Target, an HP0268 domain-containing protein from an unclassified Helicobacter: MDLKLAKMDLKQDCKISSLADILKIANEHKRGKIFYLDKDNSEKDLKKAISTFTSKGKTCFLREIKYGLDEKDYIYELHLL

Starting binder, a nanobody numbered sequentially along its chain: QVQLVESGGGLVQAGGSLRLSCVVSGSISDDYNYGWYRQAPGKQRELVAAIFSAGLIKYVDSVKGRFTISKDNAKKTVYLQMNSLKPEDTADYFCNLFNSSDYDLNVWGQGTQVTVSS

Computed backbone of the complex, before any changes:
């Protein structure tokens, strides 16, 4: 399965990353790694992704970060340890 | 407690440049995210640019390529470099600190006025 990464600008392009690629990057960082995910990832997909990372020995923290003044102006912060 | 003080605003001709500074004081954390926002007369405040603690940077489309947000950790300062300024960039510019883990850490500065003449 793939996750949408948070956009750098407000254009409609989202980069997509596989769980395997996220794990590869996280495994290169012994002190943990933060990933920013787009708001358009479903709760179901996020829960499944967290379950997968946990099964691979990671500790996962997921939270919303509100960066703007509109209710739609948020992203997810995923911290893998 | 954290305080934000903006500076660097002023009057500039279209095509000109300004650099805004946001000095951060108080109990500072590496986990803080920062943003620049603006409010033109009669309009709602809007995001201009945000810099996240782990390196993500976002810009509104109207300023992309012209504005650069950056941070100097040694000086506890967040910058907005504004190039190729247009009259529509005229607004009060505000610095904001935001953090998802503690909603009490949504802090605003007083603002600095930018006026771009044609």
């Amino acid at each position: 399965m793939d996750l949408k990464l948070a956009k750098m600008d407000l254009k409609q392009d989202c980069k997509i990353s596989s769980l395997a690629d996220i794990l590869k990057i996280a495994n290169e960082h012994k002190r943990g790694k933060i990933f920013y995910l787009d708001k358009d990832n479903s709760e179901k997909d996020l829960k499944k992704a967290i379950s997968t990372f946990t099964s691979k020995g990671k500790t996962c923290f997921l939270r919303e970060i509100k960066y703007g003044l509109d209710e739609k102006d948020y992203i997810y912060e995923l911290h893998l340890l | 407690q954290v305080q934000l003080v903006e500076s660097g605003g002023g009057l500039v001709q279209a095509g000109g440049s300004l650099r805004l500074s946001c000095v951060v004081s108080g109990s500072i954390s590496d986990d803080y995210n920062y943003g620049w926002y603006r409010q033109a007369p009669g309009k709602q405040r809007e995001l201009v640019a945000a810099i996240f603690s782990a390196g993500l940077i976002k810009y509104v489309d109207s300023v992309k390529g012209r504005f650069t947000i950056s941070k100097d950790n040694a000086k506890k300062t967040v910058y907005l470099q504004m190039n190729s300024l247009k009259p529509e960039d005229t607004a009060d510019y505000f610095c904001n600190l935001f953090n998802s883990s503690d909603y009490d850490l949504n802090v605003w500065g007083q603002g600095t006025q930018v006026t771009v003449s044609s």

The site combines target strands, including I34, Y36, R63 and I65, with two loops, one around M8 and one carrying Y67 and L69. The binder's CDR2 lies across both strands and loops, CDR3 reaches target R63 to Y67, and framework residues meet Y67, L69 and D9 to K11. All structures and effects on binding here are computed predictions, not measurements. Every replacement is in the binder and is made on the running best, initially the starting design.

## Step 1: positions 59 and 100

Y59->F/S100->T is predicted to leave binding about the same, and is not kept. F59 retains the hydrogen bond to target M8, which joins two backbones and needs no side-chain hydroxyl. T100 only grazes target R63, giving up serine's hydrogen bond to it and its contact with I65.

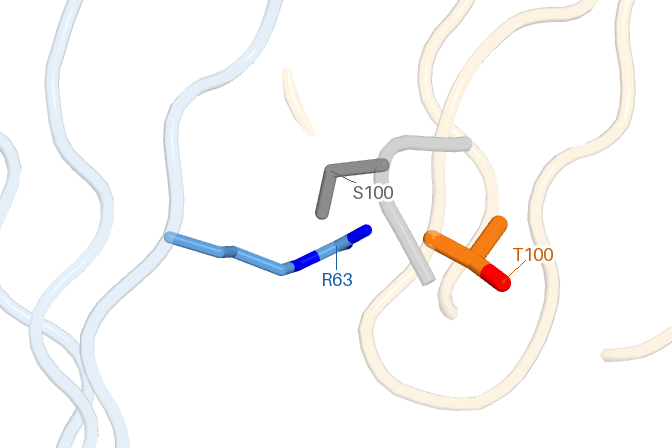
S100->T near target R63, with the old binder overlaid on the new pose (old side chain gray, new orange, target residues blue). Dashes in these pictures mark polar contacts in a single prediction; some don't hold up in repeat predictions, and the text doesn't count them.

## Step 2: positions 56, 57, 58 and 101

L56->F/I57->P/K58->I/S101->R is predicted to boost binding greatly and becomes the running best. Where L56 touched only target Y36, the larger F56 ring also reaches A6, K7 and M8. P57 rests against target M8, which isoleucine hardly met. I58 trades lysine's hydrogen bond to the target K7 backbone for contact with L10, while keeping Y67. R101, like the serine before it, just brushes target R63.

Binder S53 also gains hydrogen bonds to target Y36, while binder K64 loses its salt bridge to D9. Broader nonpolar contact by CDR2 plausibly explains the gain, though no single replacement can be credited.

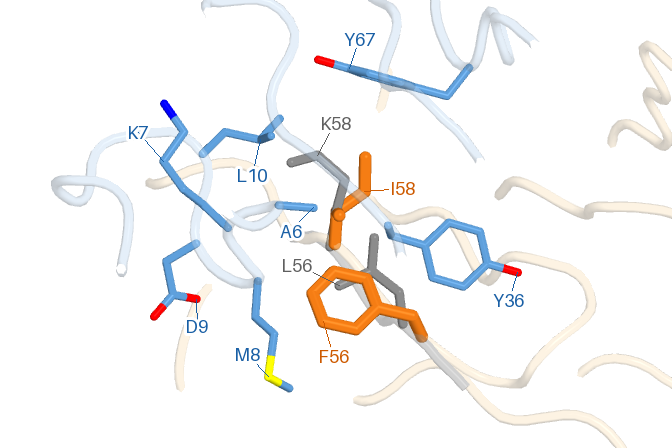
L56->F and K58->I beside target A6 to L10, Y36 and Y67.

## Step 3: positions 56, 59, 100 and 101

F56->L/Y59->I/S100->Q/R101->Y is predicted to diminish binding sharply, leaving no reliable pose. It removes both the ring spanning the target's M8 loop and Y36 and the serine bonded to R63; either loss may contribute.

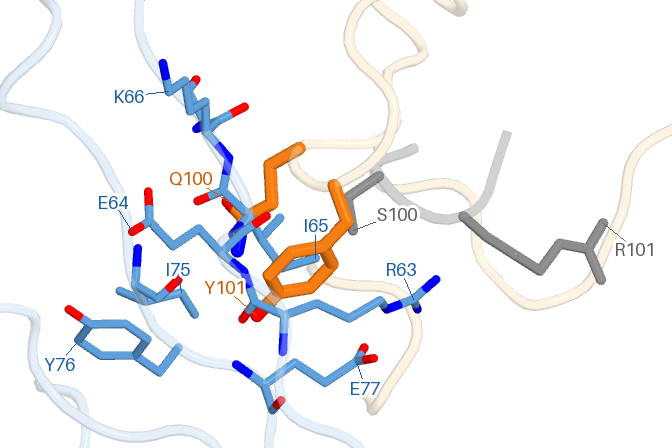
S100->Q and R101->Y, overlaid on the earlier pose near target R63 to Y67.

## Step 4: positions 52 and 98

A large drop in binding is predicted for F52->H/F98->I, and the binder cannot be placed with confidence. F52 sits against target Y36, I65, Y67 and I75, and F98 against I65, K66 and Y67. Polar histidine and smaller isoleucine probably cover this largely hydrophobic patch less well.

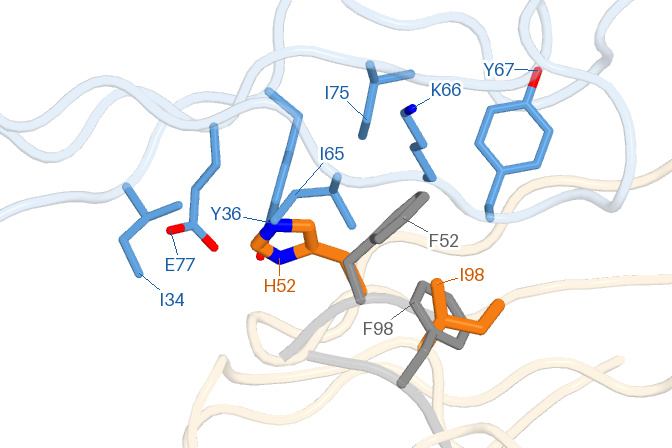
F52->H and F98->I, overlaid on the earlier pose by target Y36, I65, Y67 and I75.

## Step 5: positions 59 and 100

Y59->M/S100->K is predicted to diminish binding. Y59 in the running best makes backbone bonds to target M8 and L10; M59 keeps only the first. K100 loses the hydrogen bond to target R63 and scarcely reaches I65. A positive charge may be unwelcome so near that arginine.

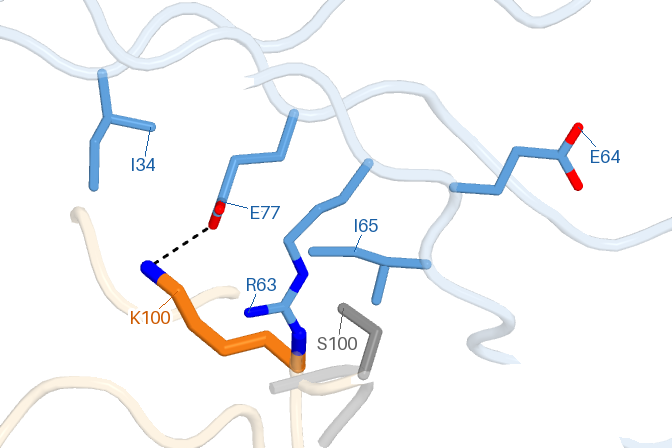
S100->K near target R63, I65 and E77.

## Step 6: positions 52, 57, 59 and 100

With F52->S/P57->V/Y59->W/S100->P, predicted binding falls steeply and no dependable pose emerges. Serine cannot fill the space F52 occupied among the target's tyrosines and isoleucines, and proline lacks S100's hydroxyl for target R63. Two residues meeting target M8 also change, so the cause stays uncertain.

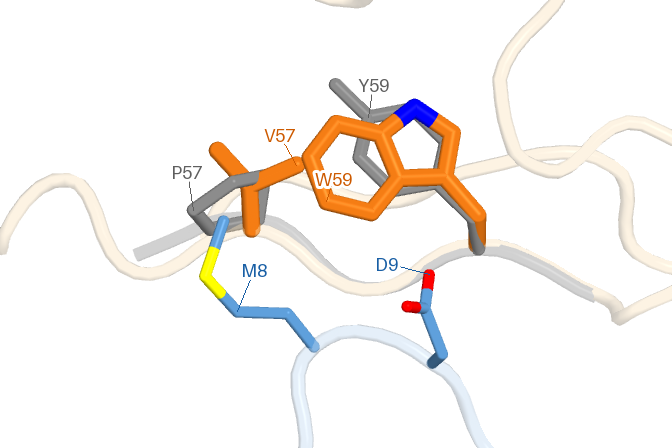
Y59->W and P57->V, overlaid on the earlier pose by target M8 and D9.

## Step 7: positions 32 and 55

Y32->D/G55->D is predicted to diminish binding. Neither position touches the target steadily, before or after, but binder S53 loses its hydrogen bonds to target Y36. Glycine permits unusual backbone angles, so replacing it may distort CDR2.

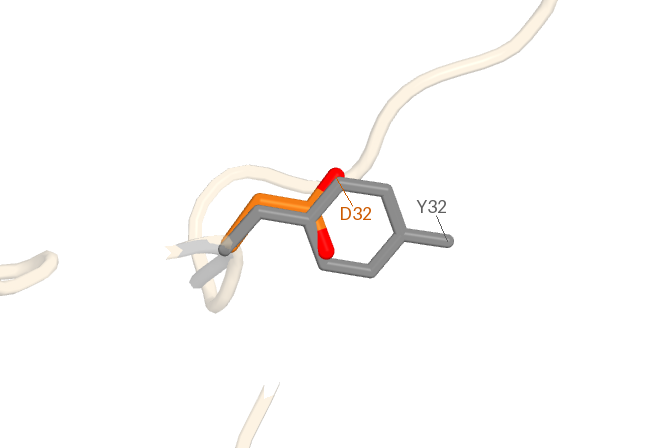
Y32->D, with no target residue close enough to show.

## Step 8: positions 52, 59, 100 and 101

F52->G/Y59->R/S100->N/R101->L is expected to diminish binding severely, with no trustworthy pose. Glycine leaves no side chain against target Y36, I65, Y67 and I75. That gap is a likely contributor, although contacts with the target's M8 loop and R63 are also at stake.

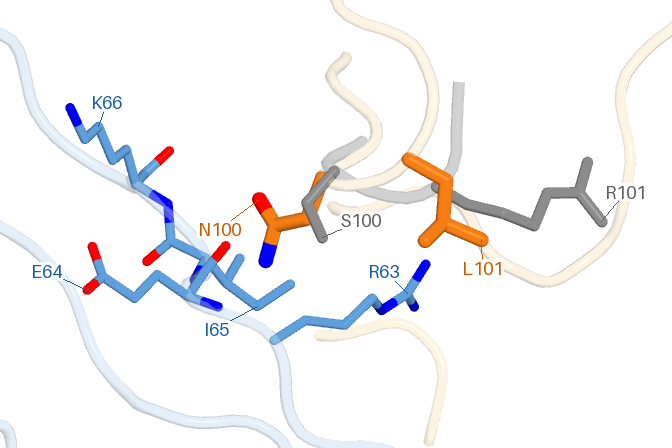
S100->N and R101->L, overlaid on the earlier pose by target R63 to K66.

## Step 9: positions 52, 59, 99 and 100

Binding is predicted to diminish greatly with F52->Y/Y59->W/N99->I/S100->E. The binder adopts another pose: Y52 leaves the hydrophobic patch for target F61, H79 and L81, hydrogen bonding to H79. E100 and, faintly, I99 meet target F61, while W59 has no steady partner. These contacts apparently fail to make up for those abandoned.

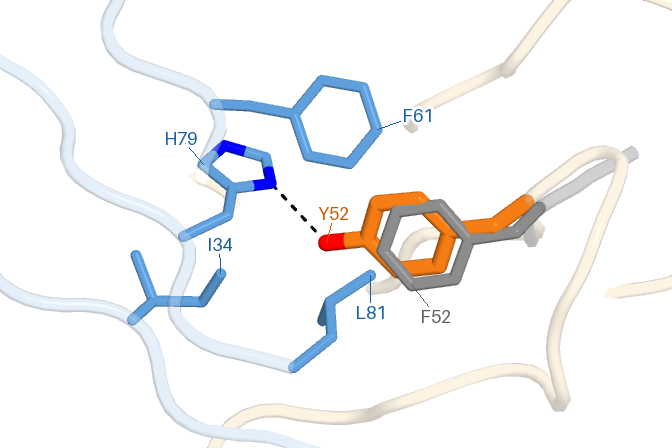
F52->Y by target F61, H79 and L81, with the old binder overlaid on the new pose.

## Step 10: positions 59 and 101

Y59->S/R101->Y is predicted to diminish binding. Yet S59 keeps both backbone bonds to target M8 and L10, Y101 contacts target R63 more fully than arginine did, and binder S100 gains a hydrogen bond to target E77. The contacts do not explain this loss.

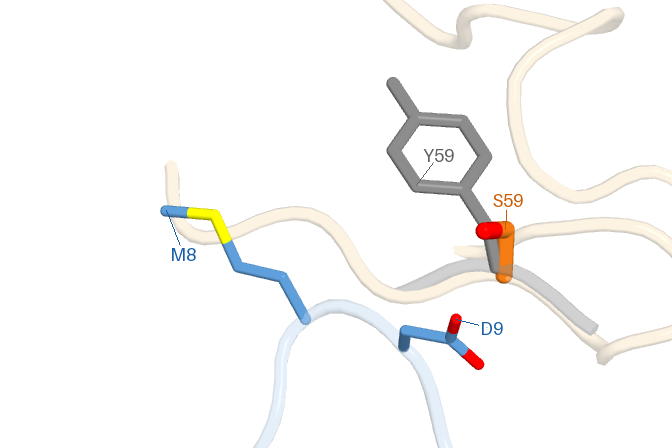
Y59->S beside target M8 and D9.

## Step 11: positions 58 and 99

For I58->F/N99->D, the prediction is much weaker binding and no settled pose. I58 fits against target L10 and Y67, where a ring may be too bulky. N99 has no steady target contact, but the added charge could act indirectly.

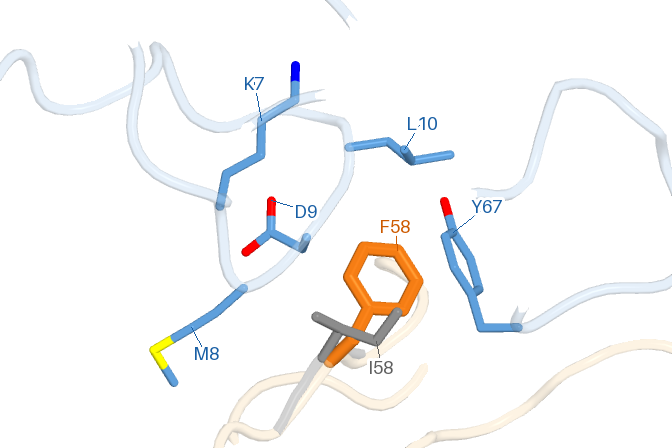
I58->F near target M8, L10 and Y67.

## Step 12: positions 31 and 103

D31->S/Y103->P is predicted to boost binding and becomes the running best. Neither position contacts the target steadily in either design. Elsewhere, binder R101 now leans on target R63 despite their like charges, and binder K64 regains its salt bridge to D9. That bridge also returns in steps 5 and 10, so it is a poor explanation by itself. Proline may stiffen CDR3 helpfully, but its effect cannot be separated from serine's.

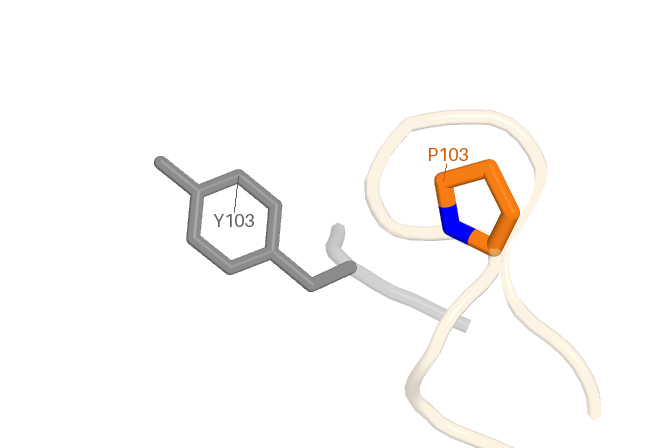
Y103->P, with the old binder overlaid on the new pose and no target residue close enough to show.

## Step 13: positions 32, 58, 98 and 104

Y32->D/I58->L/F98->W/D104->S is predicted to diminish binding. L58 and W98 preserve their predecessors' contacts, and W98 adds a hydrogen bond to the target K66 backbone. Positions 32 and 104 stay out of steady contact. Binder R101 no longer leans on target R63, but otherwise the contacts offer little explanation.

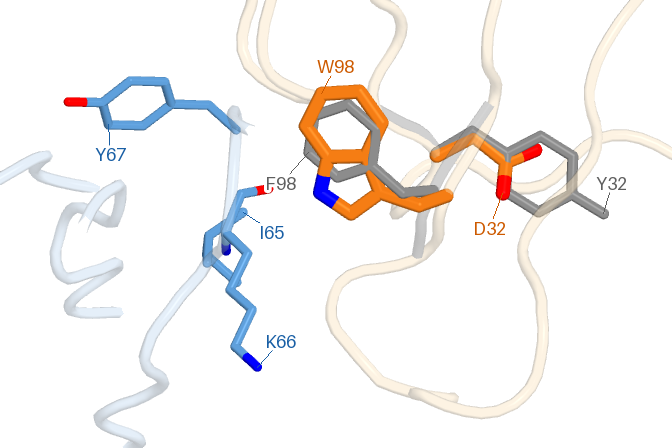
F98->W and Y32->D, with target I65, K66 and Y67.

## Step 14: positions 55, 56, 58 and 104

G55->D/F56->H/I58->L/D104->S brings a steep predicted loss of binding, without a credible pose. The last two replacements still allowed a pose in step 13, which points toward the first two. Histidine may be too polar for F56's place against target M8 and Y36, and aspartate may strain CDR2.

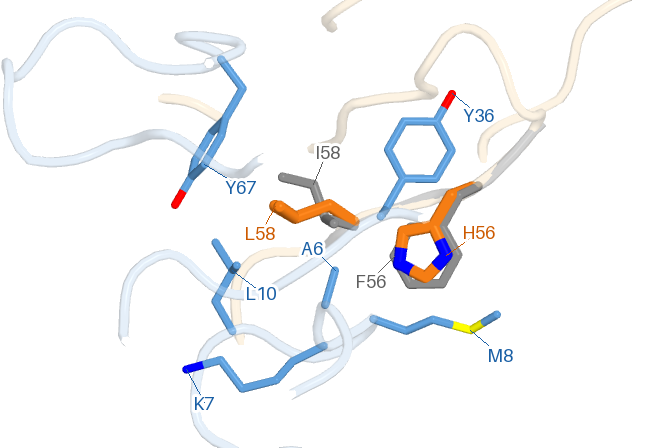
I58->L and F56->H, overlaid on the earlier pose by target M8, L10, Y36 and Y67.

## Step 15: positions 98 and 101

F98->A/R101->L is predicted to diminish binding drastically, and placement becomes uncertain. Alanine is probably too short to cover target I65, K66 and Y67 as F98 does. The arginine lying against target R63 goes too.

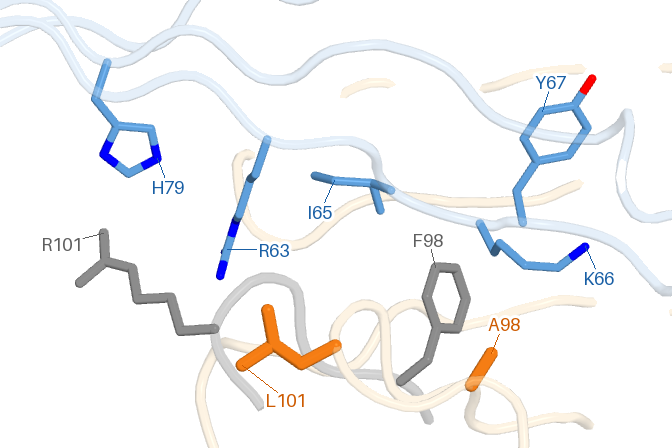
F98->A and R101->L near target R63 and I65 to Y67.

## Step 16: positions 52, 53, 59 and 98

Far weaker binding is computed for F52->I/S53->R/Y59->H/F98->I. I52 and H59 keep the same partners, but I98 slips from target I65 to Y67 over to G68. R53 exchanges serine's hydrogen bonds to target Y36 for a salt bridge with E77, beside the like charge of R63. Binder R45 and A54 lose target L69 and I34, respectively. The new bridge seems insufficient to offset the lost packing.

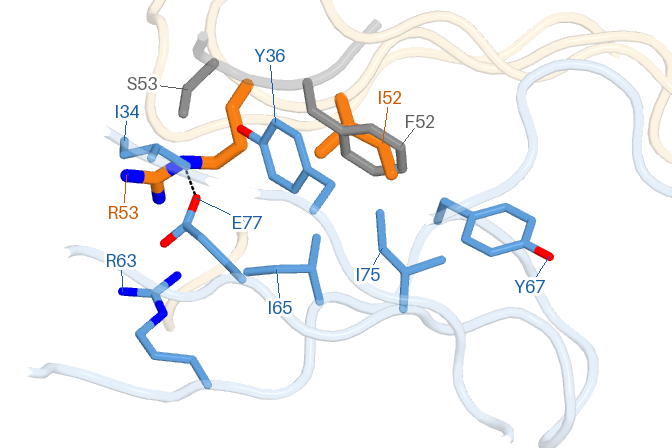
F52->I and S53->R among target Y36, R63, I65, Y67 and E77.

## Step 17: positions 53, 54, 56 and 58

S53->Q/A54->S/F56->A/I58->K is predicted to diminish binding heavily, yielding no reliable pose. Three of the original residues meet target Y36, and I58 meets L10 and Y67. Losing the ring and adding polarity likely undoes CDR2's close fit.

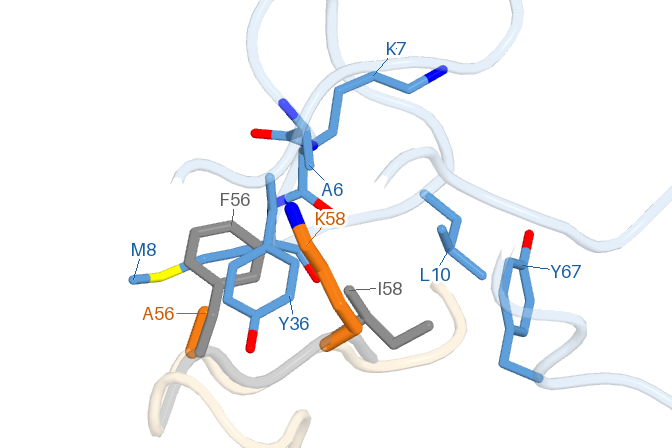
I58->K and F56->A, overlaid on the earlier pose by target M8, L10, Y36 and Y67.

## Step 18: positions 52 and 56

F52->Y/F56->Y is predicted to diminish binding greatly, and no convincing pose remains. Only two hydroxyls are added, on rings that both lie against target Y36. At least one setting probably lacks room or a hydrogen-bond partner for the extra group.

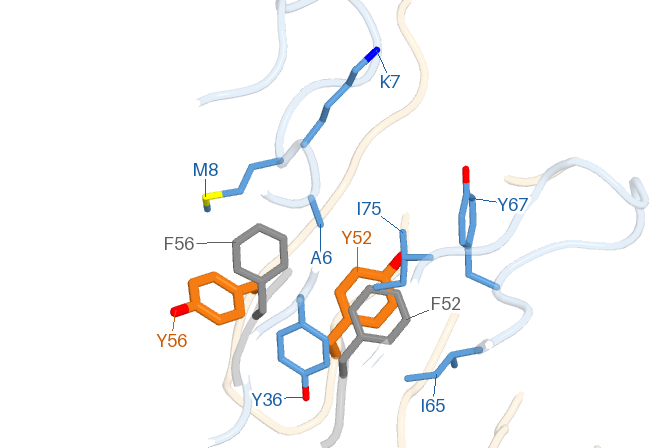
F52->Y and F56->Y near target M8, Y36, I65 and Y67.

## Step 19: positions 56 and 101

With F56->Y/R101->Q, predicted binding drops sharply. The pose shifts: Y56 leaves target A6 to M8 and Y36 for Y67, while Q101 leaves R63 to bond with the backbone of target L5, A6 and K15. Together with step 18, this suggests, without isolating it, that tyrosine fits position 56 poorly.

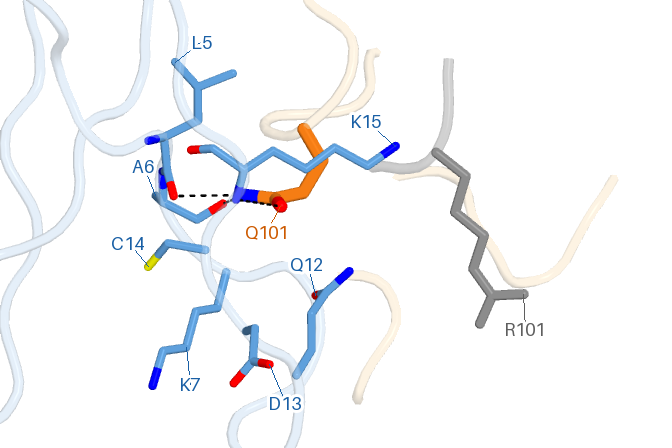
R101->Q near target L5, A6 and K15, with the old binder overlaid on the new pose.

## The resulting design

The overall best comes from step 12 and carries D31->S/L56->F/I57->P/K58->I/S101->R/Y103->P. It is predicted to bind far better than the start, with a confidently modelled interface.

Final sequence: QVQLVESGGGLVQAGGSLRLSCVVSGSISDSYNYGWYRQAPGKQRELVAAIFSAGFPIYVDSVKGRFTISKDNAKKTVYLQMNSLKPEDTADYFCNLFNSRDPDLNVWGQGTQVTVSS

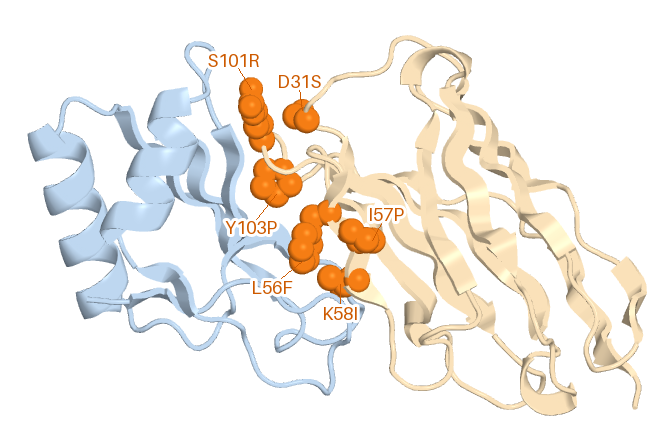
The final complex, with the target pale blue, the binder pale orange and side chains that differ from the start as orange spheres.

## What the target wants

The predictions favor nonpolar cover of target Y36, I65, Y67 and the M8 loop. Phenylalanines at binder positions 52, 56 and 98 provide it, supported by P57 against target M8 and the branched I58 against L10 and Y67. Small S53 and A54 hydrogen bond to target Y36, and position 59 pairs backbones with M8 and L10, where tyrosine is retained and phenylalanine appears tolerated. Small S100 suits the edge by target I65, and P103 with S31 seems to help indirectly. Framework Y37, R45, L47 and W108 hold target Y67 and L69.

The predictions disfavor shrinking the three phenylalanines, adding polarity at 52 or 56, enlarging 58 or 100, and placing aspartate at 32 or 55. Since replacements always come in groups, these preferences are inferences about each position.